# Changing a nanobody's interface with serine acetyltransferase

The starting design is a nanobody modelled against serine acetyltransferase from Lachnospira eligens.

Target: MIESKKEMKQWIELERKIWIKRNYPSGVKKKVFRKELLFQSVLRHAEYYSNVKGASKIIGIYWKILFKIMSSRHNVMIPLNVFGKGLLIAHLQNIVVSSNSTVGRNCCLFHGTTIGISLGKDDNGKCPVIGDGVTICAGAGVFGDIQIADDVMIASNAVVVKNIETCGAVVGGVPAKIIGMNSGWNMNQFVKGIEEE

Starting design: QVQLQESGGGLVQAGGSLRLSCTASGRTLDTETMGWFRQAPGKDREFVAAIRLNNRKTDNAGSVKGRFTISRDNAKNTVYLQMNSLKPEDTAVYYCAASNSVLRLTEELADYWGQGTQVTVSS

In silico complex, binder last:
């Protein structure tokens, strides 16, 4: 979690570089203004002011209000302190994540995705734990007291309700099953390349 | 490189309480999970409890649920194991472990280990 203003600024700058490199791989000459970048900056500010006792409460109230406004305007529920650094929000639309969820570093989120509890007979109130470099493609859902290994790609519209223990697996379908291994897109390698530049 | 230092072990009578501490030092920025394992004489090392450092969510082994509580002090880089209602069966060497992953802490996922602290519960 963000525990200093320096950390907050480092996370925001990294996440900005990730988004720009993903969408403009040849680079840009102008300042980029995108709702995804603005939302992530607001998210990380709200986390900082929530996490650090010495931070200004008045400034913290401003960021939390702005966070609520942006969340409502874009129809997203993305709680504080769920996502590790290096988050890539590909499209900021109709994303719902439970505050009880845990997501590692370098997650890639598409629109229409859900991370939450399982409401069936086995509902124990626990939410998914998702490793590093996981990609959650458009319309996919991850539910229940389960773990998702590093580098897993969750295909569009998949419904994941069981543990995925194979690093780098591609999972698809309803209920989702392993359908292959990820040989193309790797968020952990993508972010590592950016950090080394 | 992360170094873990346990403290707080000792001898206690059954029904008593102890508080173990584990302080992390070194390159702790990438550490995501800390927890405790224990090894009784002649038995395999077993998971006791873990805490995720980013959101403070905890997991406990069934055998210690309701008796042991894991917590964290962010300012001191320290994780505590409060052990209440101790039983002779809790006698073991208690090891602190840390992982760079947010995933469930296992012996295989633990990247760093402490030297261990002895807890002895007498009848």
């Amino acid at each position: 979690m963000i525990e200093s203003k320096k950390e907050m600024k480092q996370w925001i700058e990294l996440e900005r570089k990730i988004w720009i490199k993903r969408n403009y791989p040849s680079g840009v000459k102008k300042k980029v203004f995108r709702k995804e970048l603005l939302f992530q900056s607001v998210l990380r500010h709200a986390e900082y002011y929530s996490n650090v006792k010495g931070a200004s409460k008045i400034i913290g109230i401003y960021w939390k209000i702005l966070f609520k406004i942006m969340s409502s305007r874009h129809n997203v529920m993305i709680p504080l302190n769920v996502f590790g650094k290096g988050l890539l929000i590909a499209h900021l639309q109709n994303i719902v994540v439970s505050s009880n969820s845990t997501v590692g570093r370098n997650c890639c989120l598409f629109h229409g995705t859900t991370i939450g509890i399982s409401l069936g007979k086995d509902d124990n109130g626990k939410c998914p734990v998702i490793g590093d470099g996981v990609t959650i493609c458009a319309g996919a859902g991850v539910f229940g007291d389960i773990q998702i290994a590093d580098d897993v790609m969750i295909a569009s519209n998949a419904v994941v309700v069981k543990n995925i223990e194979t690093c780098g697996a591609v999972v698809g379908g309803v209920p989702a099953k392993i359908i292959g291994m990820n040989s193309g897109w790797n968020m952990n390698q993508f972010v590592k390349g950016i950090e080394e530049e | 490189q992360v170094q873990l230092q346990e403290s707080g072990g000792g001898l206690v009578q059954a029904g008593g309480s102890l508080r173990l501490s584990c302080t992390a030092s070194g390159r702790t920025l990438d550490t995501e999970t800390m927890g405790w394992f224990r090894q009784a004489p002649g038995k395999d090392r077993e998971f006791v409890a873990a805490i995720r450092l980013n959101n403070r969510k905890t997991d406990n082994a069934g055998s210690v649920k309701g008796r042991f509580t894991i917590s964290r002090d962010n300012a001191k880089n320290t994780v505590y194991l409060q052990m209440n209602s101790l039983k002779p069966e809790d006698t073991a060497v208690y090891y602190c472990a840390a992982s760079n992953s947010v995933l469930r802490l296992t012996e295989e996922l633990a990247d760093y280990w402490g030297q261990g602290t002895q807890v002895t519960v007498s009848s």

Numbering runs sequentially along each chain, without an antibody scheme. Structures and effects on binding are computed, so they are plausible guesses rather than measurements.

The nanobody sits mostly on target loops. Its CDR1 reaches target R105, CDR2 lies against target N100, T102 and V129, and CDR3 extends from target T102 and R105 to Q147. Framework residues R72 and N74 meet target E3. Each design changes the best binder so far, called the template.

## N54Q

N54, in CDR2, only grazes target M1, N81 and V82. With glutamine here, the design is predicted to bind more tightly and becomes the template. Q54 hydrogen-bonds to the backbone of target V82 and V103, probably thanks to its longer reach, although binder N74 loses contact with target E3.

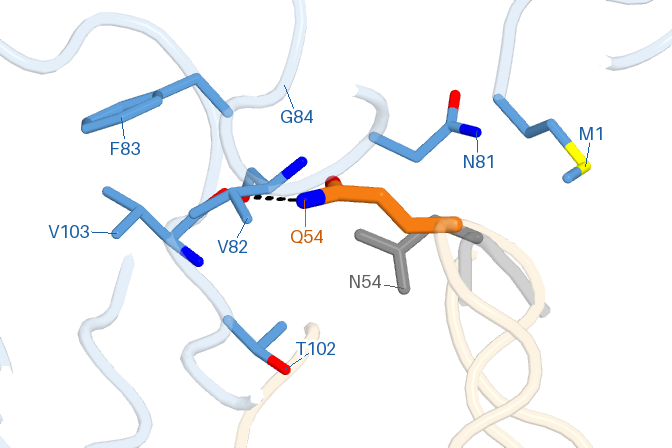
N54Q, with the old side chain gray, the new one orange, and target residues including V82 and V103 blue. The close-ups each come from a single predicted structure, whose polar contacts are dashed; the discussion ignores those that don't recur across predictions.

## L103I

L103, in CDR3, rests against target V129, G131 and Q147. The isoleucine design is predicted to bind much more weakly. It has no reliable placement, suggesting that branching next to the backbone fits poorly despite the similar size and hydrophobicity.

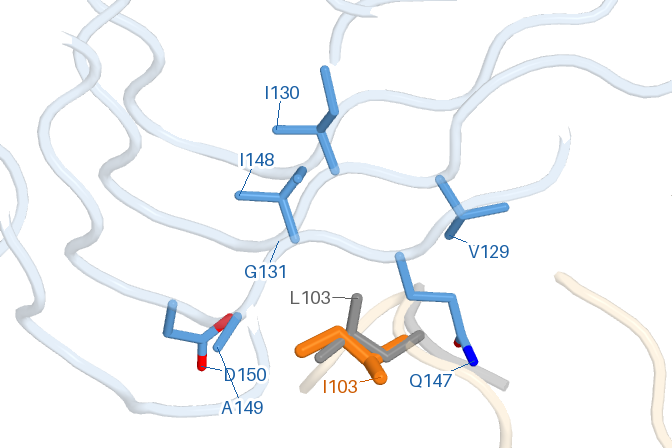
L103I beside target V129, G131 and Q147.

## R52Y

R52, in CDR2, lies across target T102 and V129. With tyrosine, the nanobody is predicted to bind more weakly. Y52 makes no lasting contact, though binder K57 and N74 gain hydrogen bonds. Arginine's flexible chain may follow this surface better than a rigid ring.

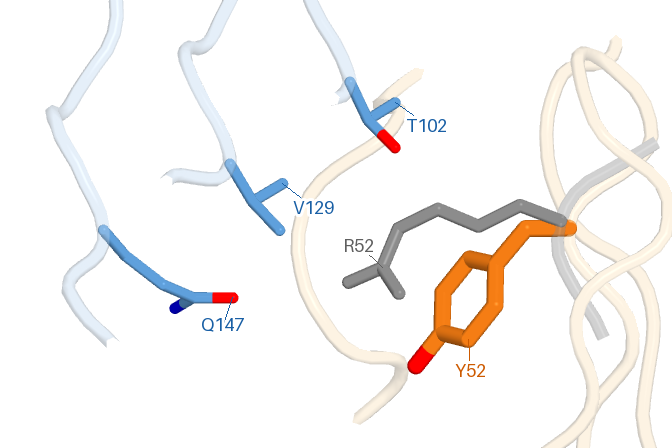
R52Y near target T102, V129 and Q147.

## D30W+K57N+L103Y

The backbone of D30, in CDR1, hydrogen-bonds to target R105, K57 in CDR2 leans on target N100, and L103 covers the patch around target V129. The design is predicted to bind much more weakly. Its position is uncertain. Losing L103 is a plausible cause, given the isoleucine result, but no change is isolated.

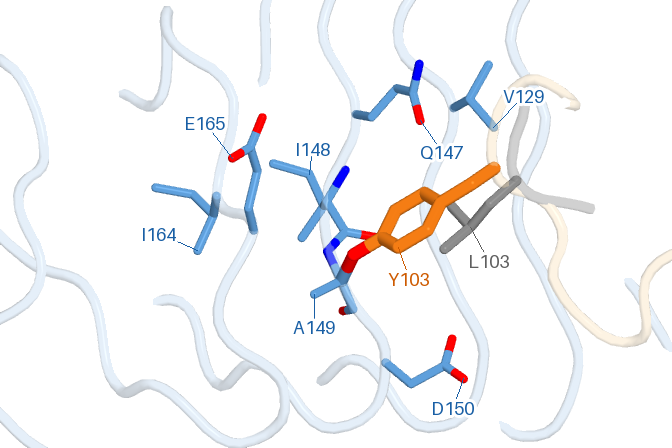
L103Y with target V129, Q147 and D150.

## D30W+E32Y+V102S

In CDR1, D30 bonds to target R105 and E32 forms a salt bridge with it, while V102 in CDR3 sits against target T102 and G104. This combination is predicted to bind far more weakly. No convincing arrangement emerges, perhaps because a charge pair and hydrophobic packing disappear together.

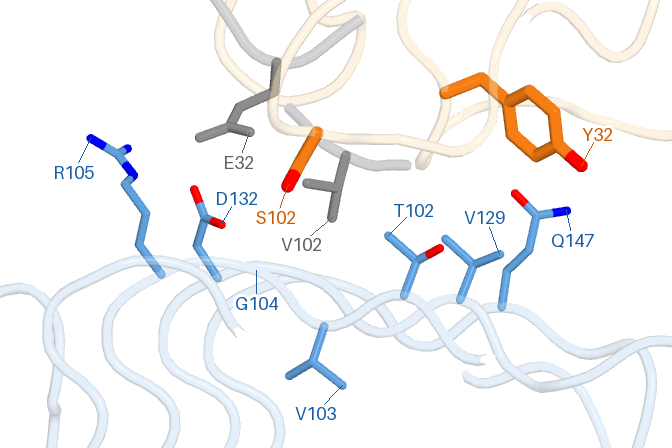
V102S and E32Y near target T102, G104 and R105.

## R52H+Q54Y+D59L

Within CDR2, R52 covers target T102 and V129, Q54 bonds to the target backbone, and D59 brushes target K126. The design is predicted to bind much more weakly. Y54 spreads over target M1 and N81 through G84, with a backbone bond to M1, while H52 and L59 hardly reach the target. The ring's packing apparently cannot offset the lost arginine and glutamine contacts.

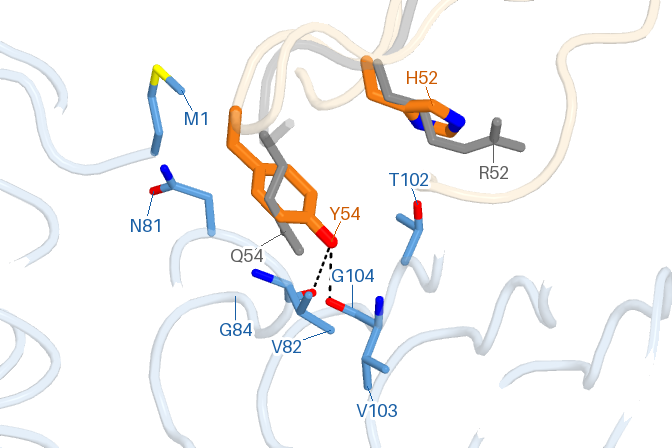
Q54Y and R52H with target M1, V82 and T102.

## R104Y

R104, in CDR3, hydrogen-bonds through its backbone to target Q147. The tyrosine version is predicted to bind more weakly. Yet Y104 keeps that bond, adds one to target D145, and contacts target V129 and Q147. These contacts do not explain the result, though losing a positive charge near D145 might.

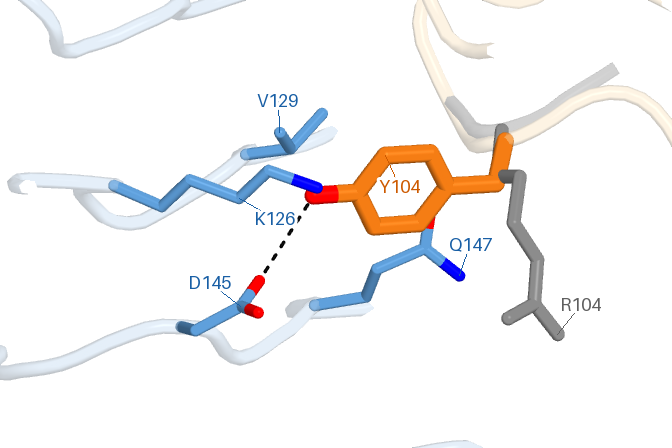
R104Y beside target V129, D145 and Q147.

## L53M+Q54H+R104K

L53, in CDR2, grazes target M1, Q54 bonds to target V82 and V103, and R104 to target Q147. Changed at all three, the nanobody is predicted to bind far more weakly. It cannot be placed with confidence. Histidine may fail to reproduce glutamine's bonds, but the other changes could also contribute.

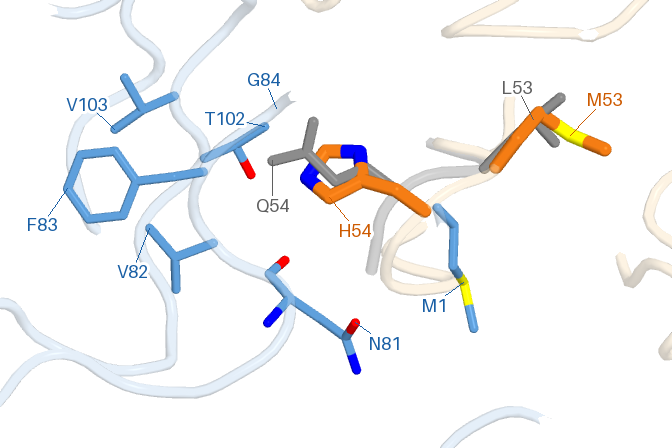
Q54H and L53M near target M1, V82 and V103.

## D30E+R52P+K57Q

Binder D30 meets target R105, R52 lies on target T102 and V129, and K57 touches target N100. The design is predicted to bind much more weakly. No dependable pose results. Among the possible causes, proline removes arginine's packing and may distort CDR2.

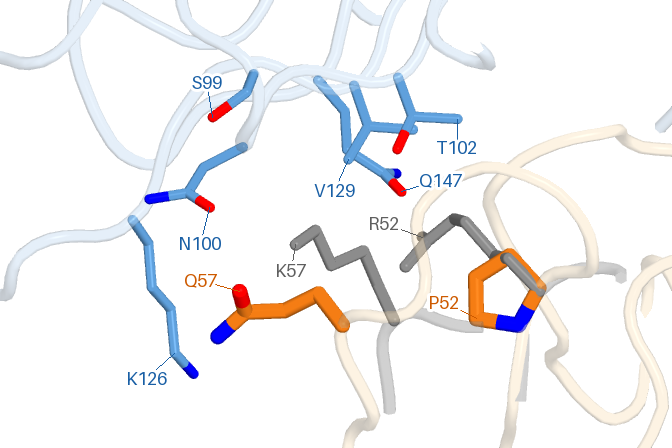
K57Q and R52P laid onto the template's pose, near target N100, T102 and V129.

## E32G+R52V+N55D

Binder E32 pairs with target R105, R52 covers target T102 and V129, and N55 in CDR2 touches target N81 and bonds to T102. This design is predicted to bind far more weakly. D55 keeps the bond, but G32 and V52 offer little contact. Binder D30 also leaves target R105 and approaches target E7. Lost packing and charge repulsion probably outweigh new contacts from binder R56 and K57.

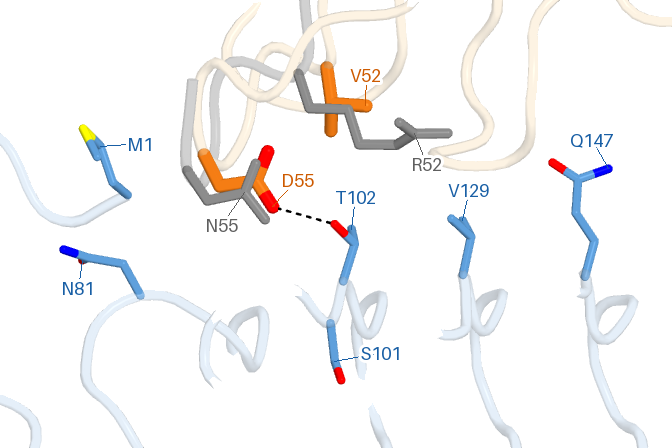
N55D and R52V with target N81, T102 and V129.

## T31V+K57N+N100Q

T31, in CDR1, skims target R105, and K57 leans on target N100. The binder's own N100, in CDR3, bonds through its backbone to target R105. The design is predicted to bind more tightly, and all three changes join Q54 in the template.

N57 hydrogen-bonds to target T102 and the backbone of target N100. V31 makes no stable contact, and Q100 keeps the existing backbone bond. The short amide at 57 is an appealing explanation, but no design tests it alone.

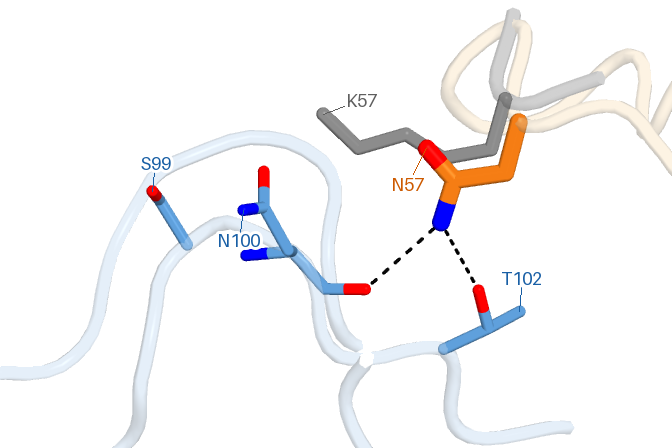
K57N beside target S99, N100 and T102.

## Q54N

Binder Q54 still bonds to the backbone of target V82 and V103. With asparagine restored, the design is predicted to bind more weakly. N54 instead touches target M1 and N81 and bonds to their backbone. Which groups the amide reaches therefore seems to matter more than simply having hydrogen bonds.

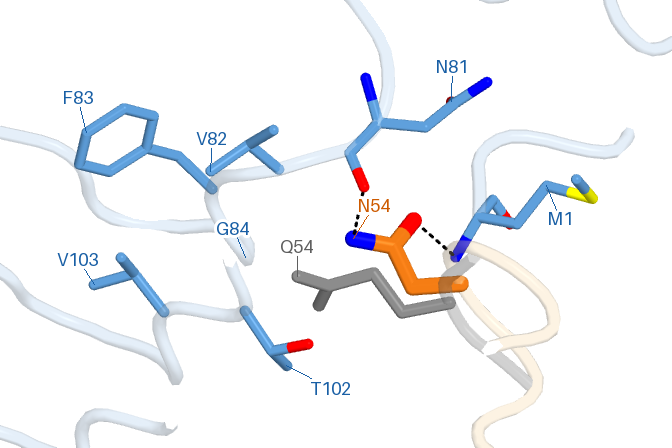
Q54N near target M1, N81, V82 and V103.

## L29D+Q54T+V102A

L29, in CDR1, just reaches target E7, Q54 holds the target backbone, and V102 rests on target T102 and G104. The combination is predicted to bind much more weakly. Its placement is unresolved. Threonine and alanine may be too short, and aspartate may repel target E7.

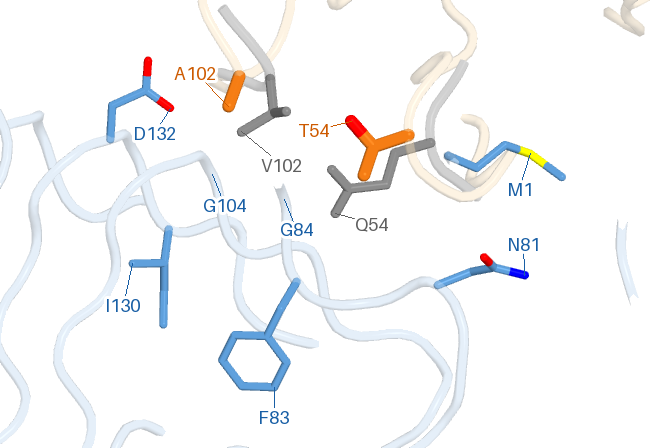
Q54T and V102A with target N81, G84 and G104.

## L53W

Binder L53 has only glancing contact with target M1. The tryptophan design is predicted to bind more weakly. W53 touches that residue just as lightly, so the bulk adds no packing, and the contacts leave the decline unexplained.

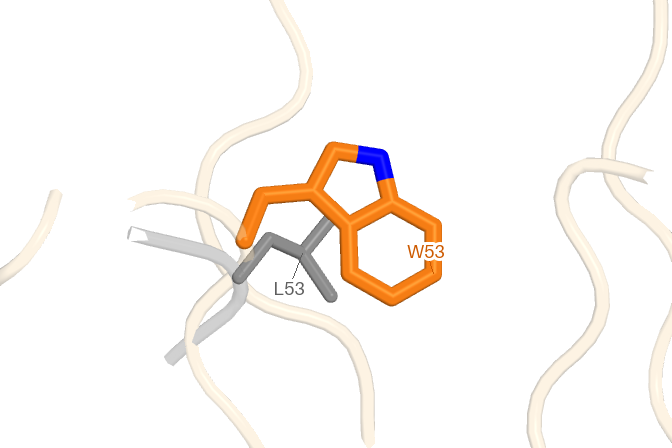
L53W, with no target residue close enough to draw.

## L53E+N57K+R104S

Binder L53 grazes target M1, and N57 bonds to target N100 and T102. In this template, R104 contacts target Q147 and forms a salt bridge with target D145. The design is predicted to bind far more weakly.

E53 sits near the like-charged target E3, which loses its salt bridge to binder R72 but gains one to binder R56. K57 bonds to the backbone of target S99 and N100 but releases T102, and S104 bonds to target Q147 without holding D145. Poorer charge matching is a likely contributor.

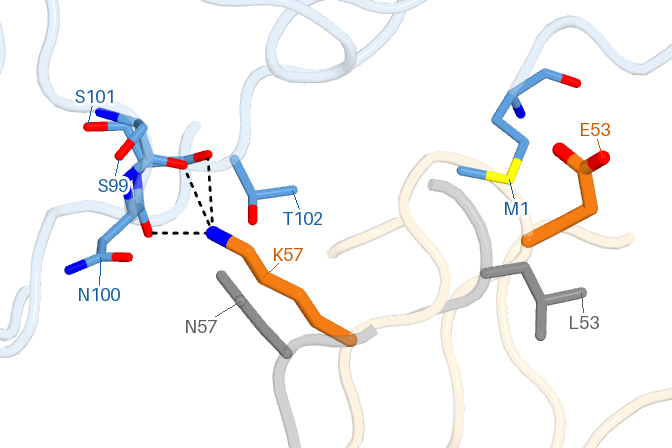
N57K and L53E near target M1, S99, N100 and T102.

## E32D+N55T+N57Y

Binder E32 pairs with target R105, while N55 and N57 bond to target T102 and nearby backbone. With these replaced, the nanobody is predicted to bind much more weakly. It finds no trustworthy pose, possibly because both amides are gone and the shorter acid reaches target R105 less easily.

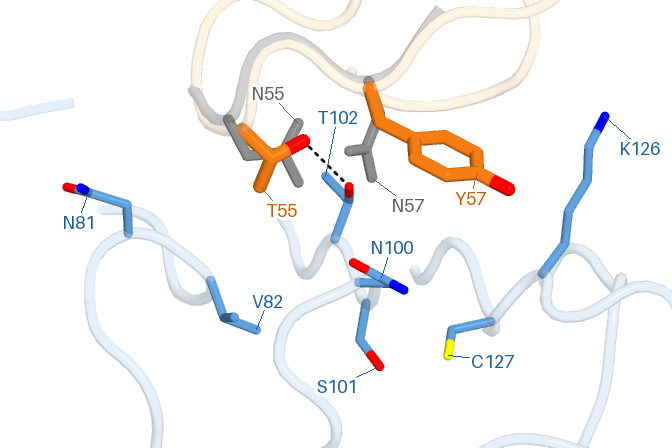
N55T and N57Y beside target N100, S101 and T102.

## R52Y+Q54F+V102G

Binder R52 and V102 both rest on target T102, and Q54 bonds to target V82 and V103. The design is predicted to bind far more weakly. Its contacts cannot be assigned reliably. Phenylalanine cannot make glutamine's side-chain bonds and glycine offers little packing, which may compound the cost of R52Y.

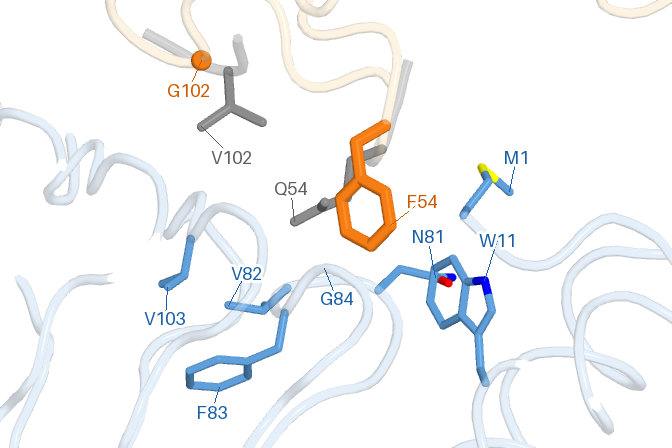
Q54F and V102G with target M1, V82 and V103.

## The final design: T31V+N54Q+K57N+N100Q

The best design overall carries these four changes. It has a confidently modelled interface and is predicted to bind much more tightly than the start.

Final design: QVQLQESGGGLVQAGGSLRLSCTASGRTLDVETMGWFRQAPGKDREFVAAIRLQNRNTDNAGSVKGRFTISRDNAKNTVYLQMNSLKPEDTAVYYCAASQSVLRLTEELADYWGQGTQVTVSS

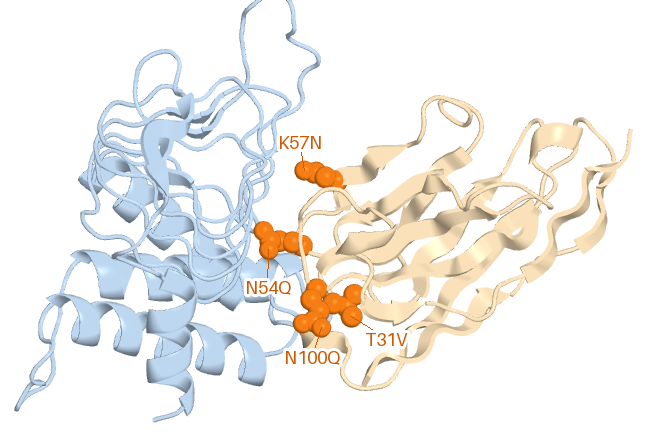
The final complex, with the target pale blue, the binder pale orange, and side chains that differ from the start as orange spheres.

## What this target wants from a binder

In CDR2, the predictions favor neutral amides of suitable length. Binder Q54 reaches the backbone of target V82 and V103, while N55 and N57 bond to target T102 and neighboring backbone. Glutamine at 54 has the clearest support, having been compared with asparagine in both directions.

For packing, they favor the binder's long, flexible R52 over target T102 and V129, with hydrophobic V102 and L103 alongside. They also favor complementary charges: binder E32 with target R105, R72 with target E3, and R104 with target D145. Backbone bonds from binder D30 and Q100 to target R105, and from R104 to target Q147, complete the interface.

The predictions argue against tyrosine at binder positions 52 or 104, tryptophan at 53, and even isoleucine at 103. Less certainly, because those changes come in groups, they discourage shrinking binder V102 or placing acids near target E3 and E7.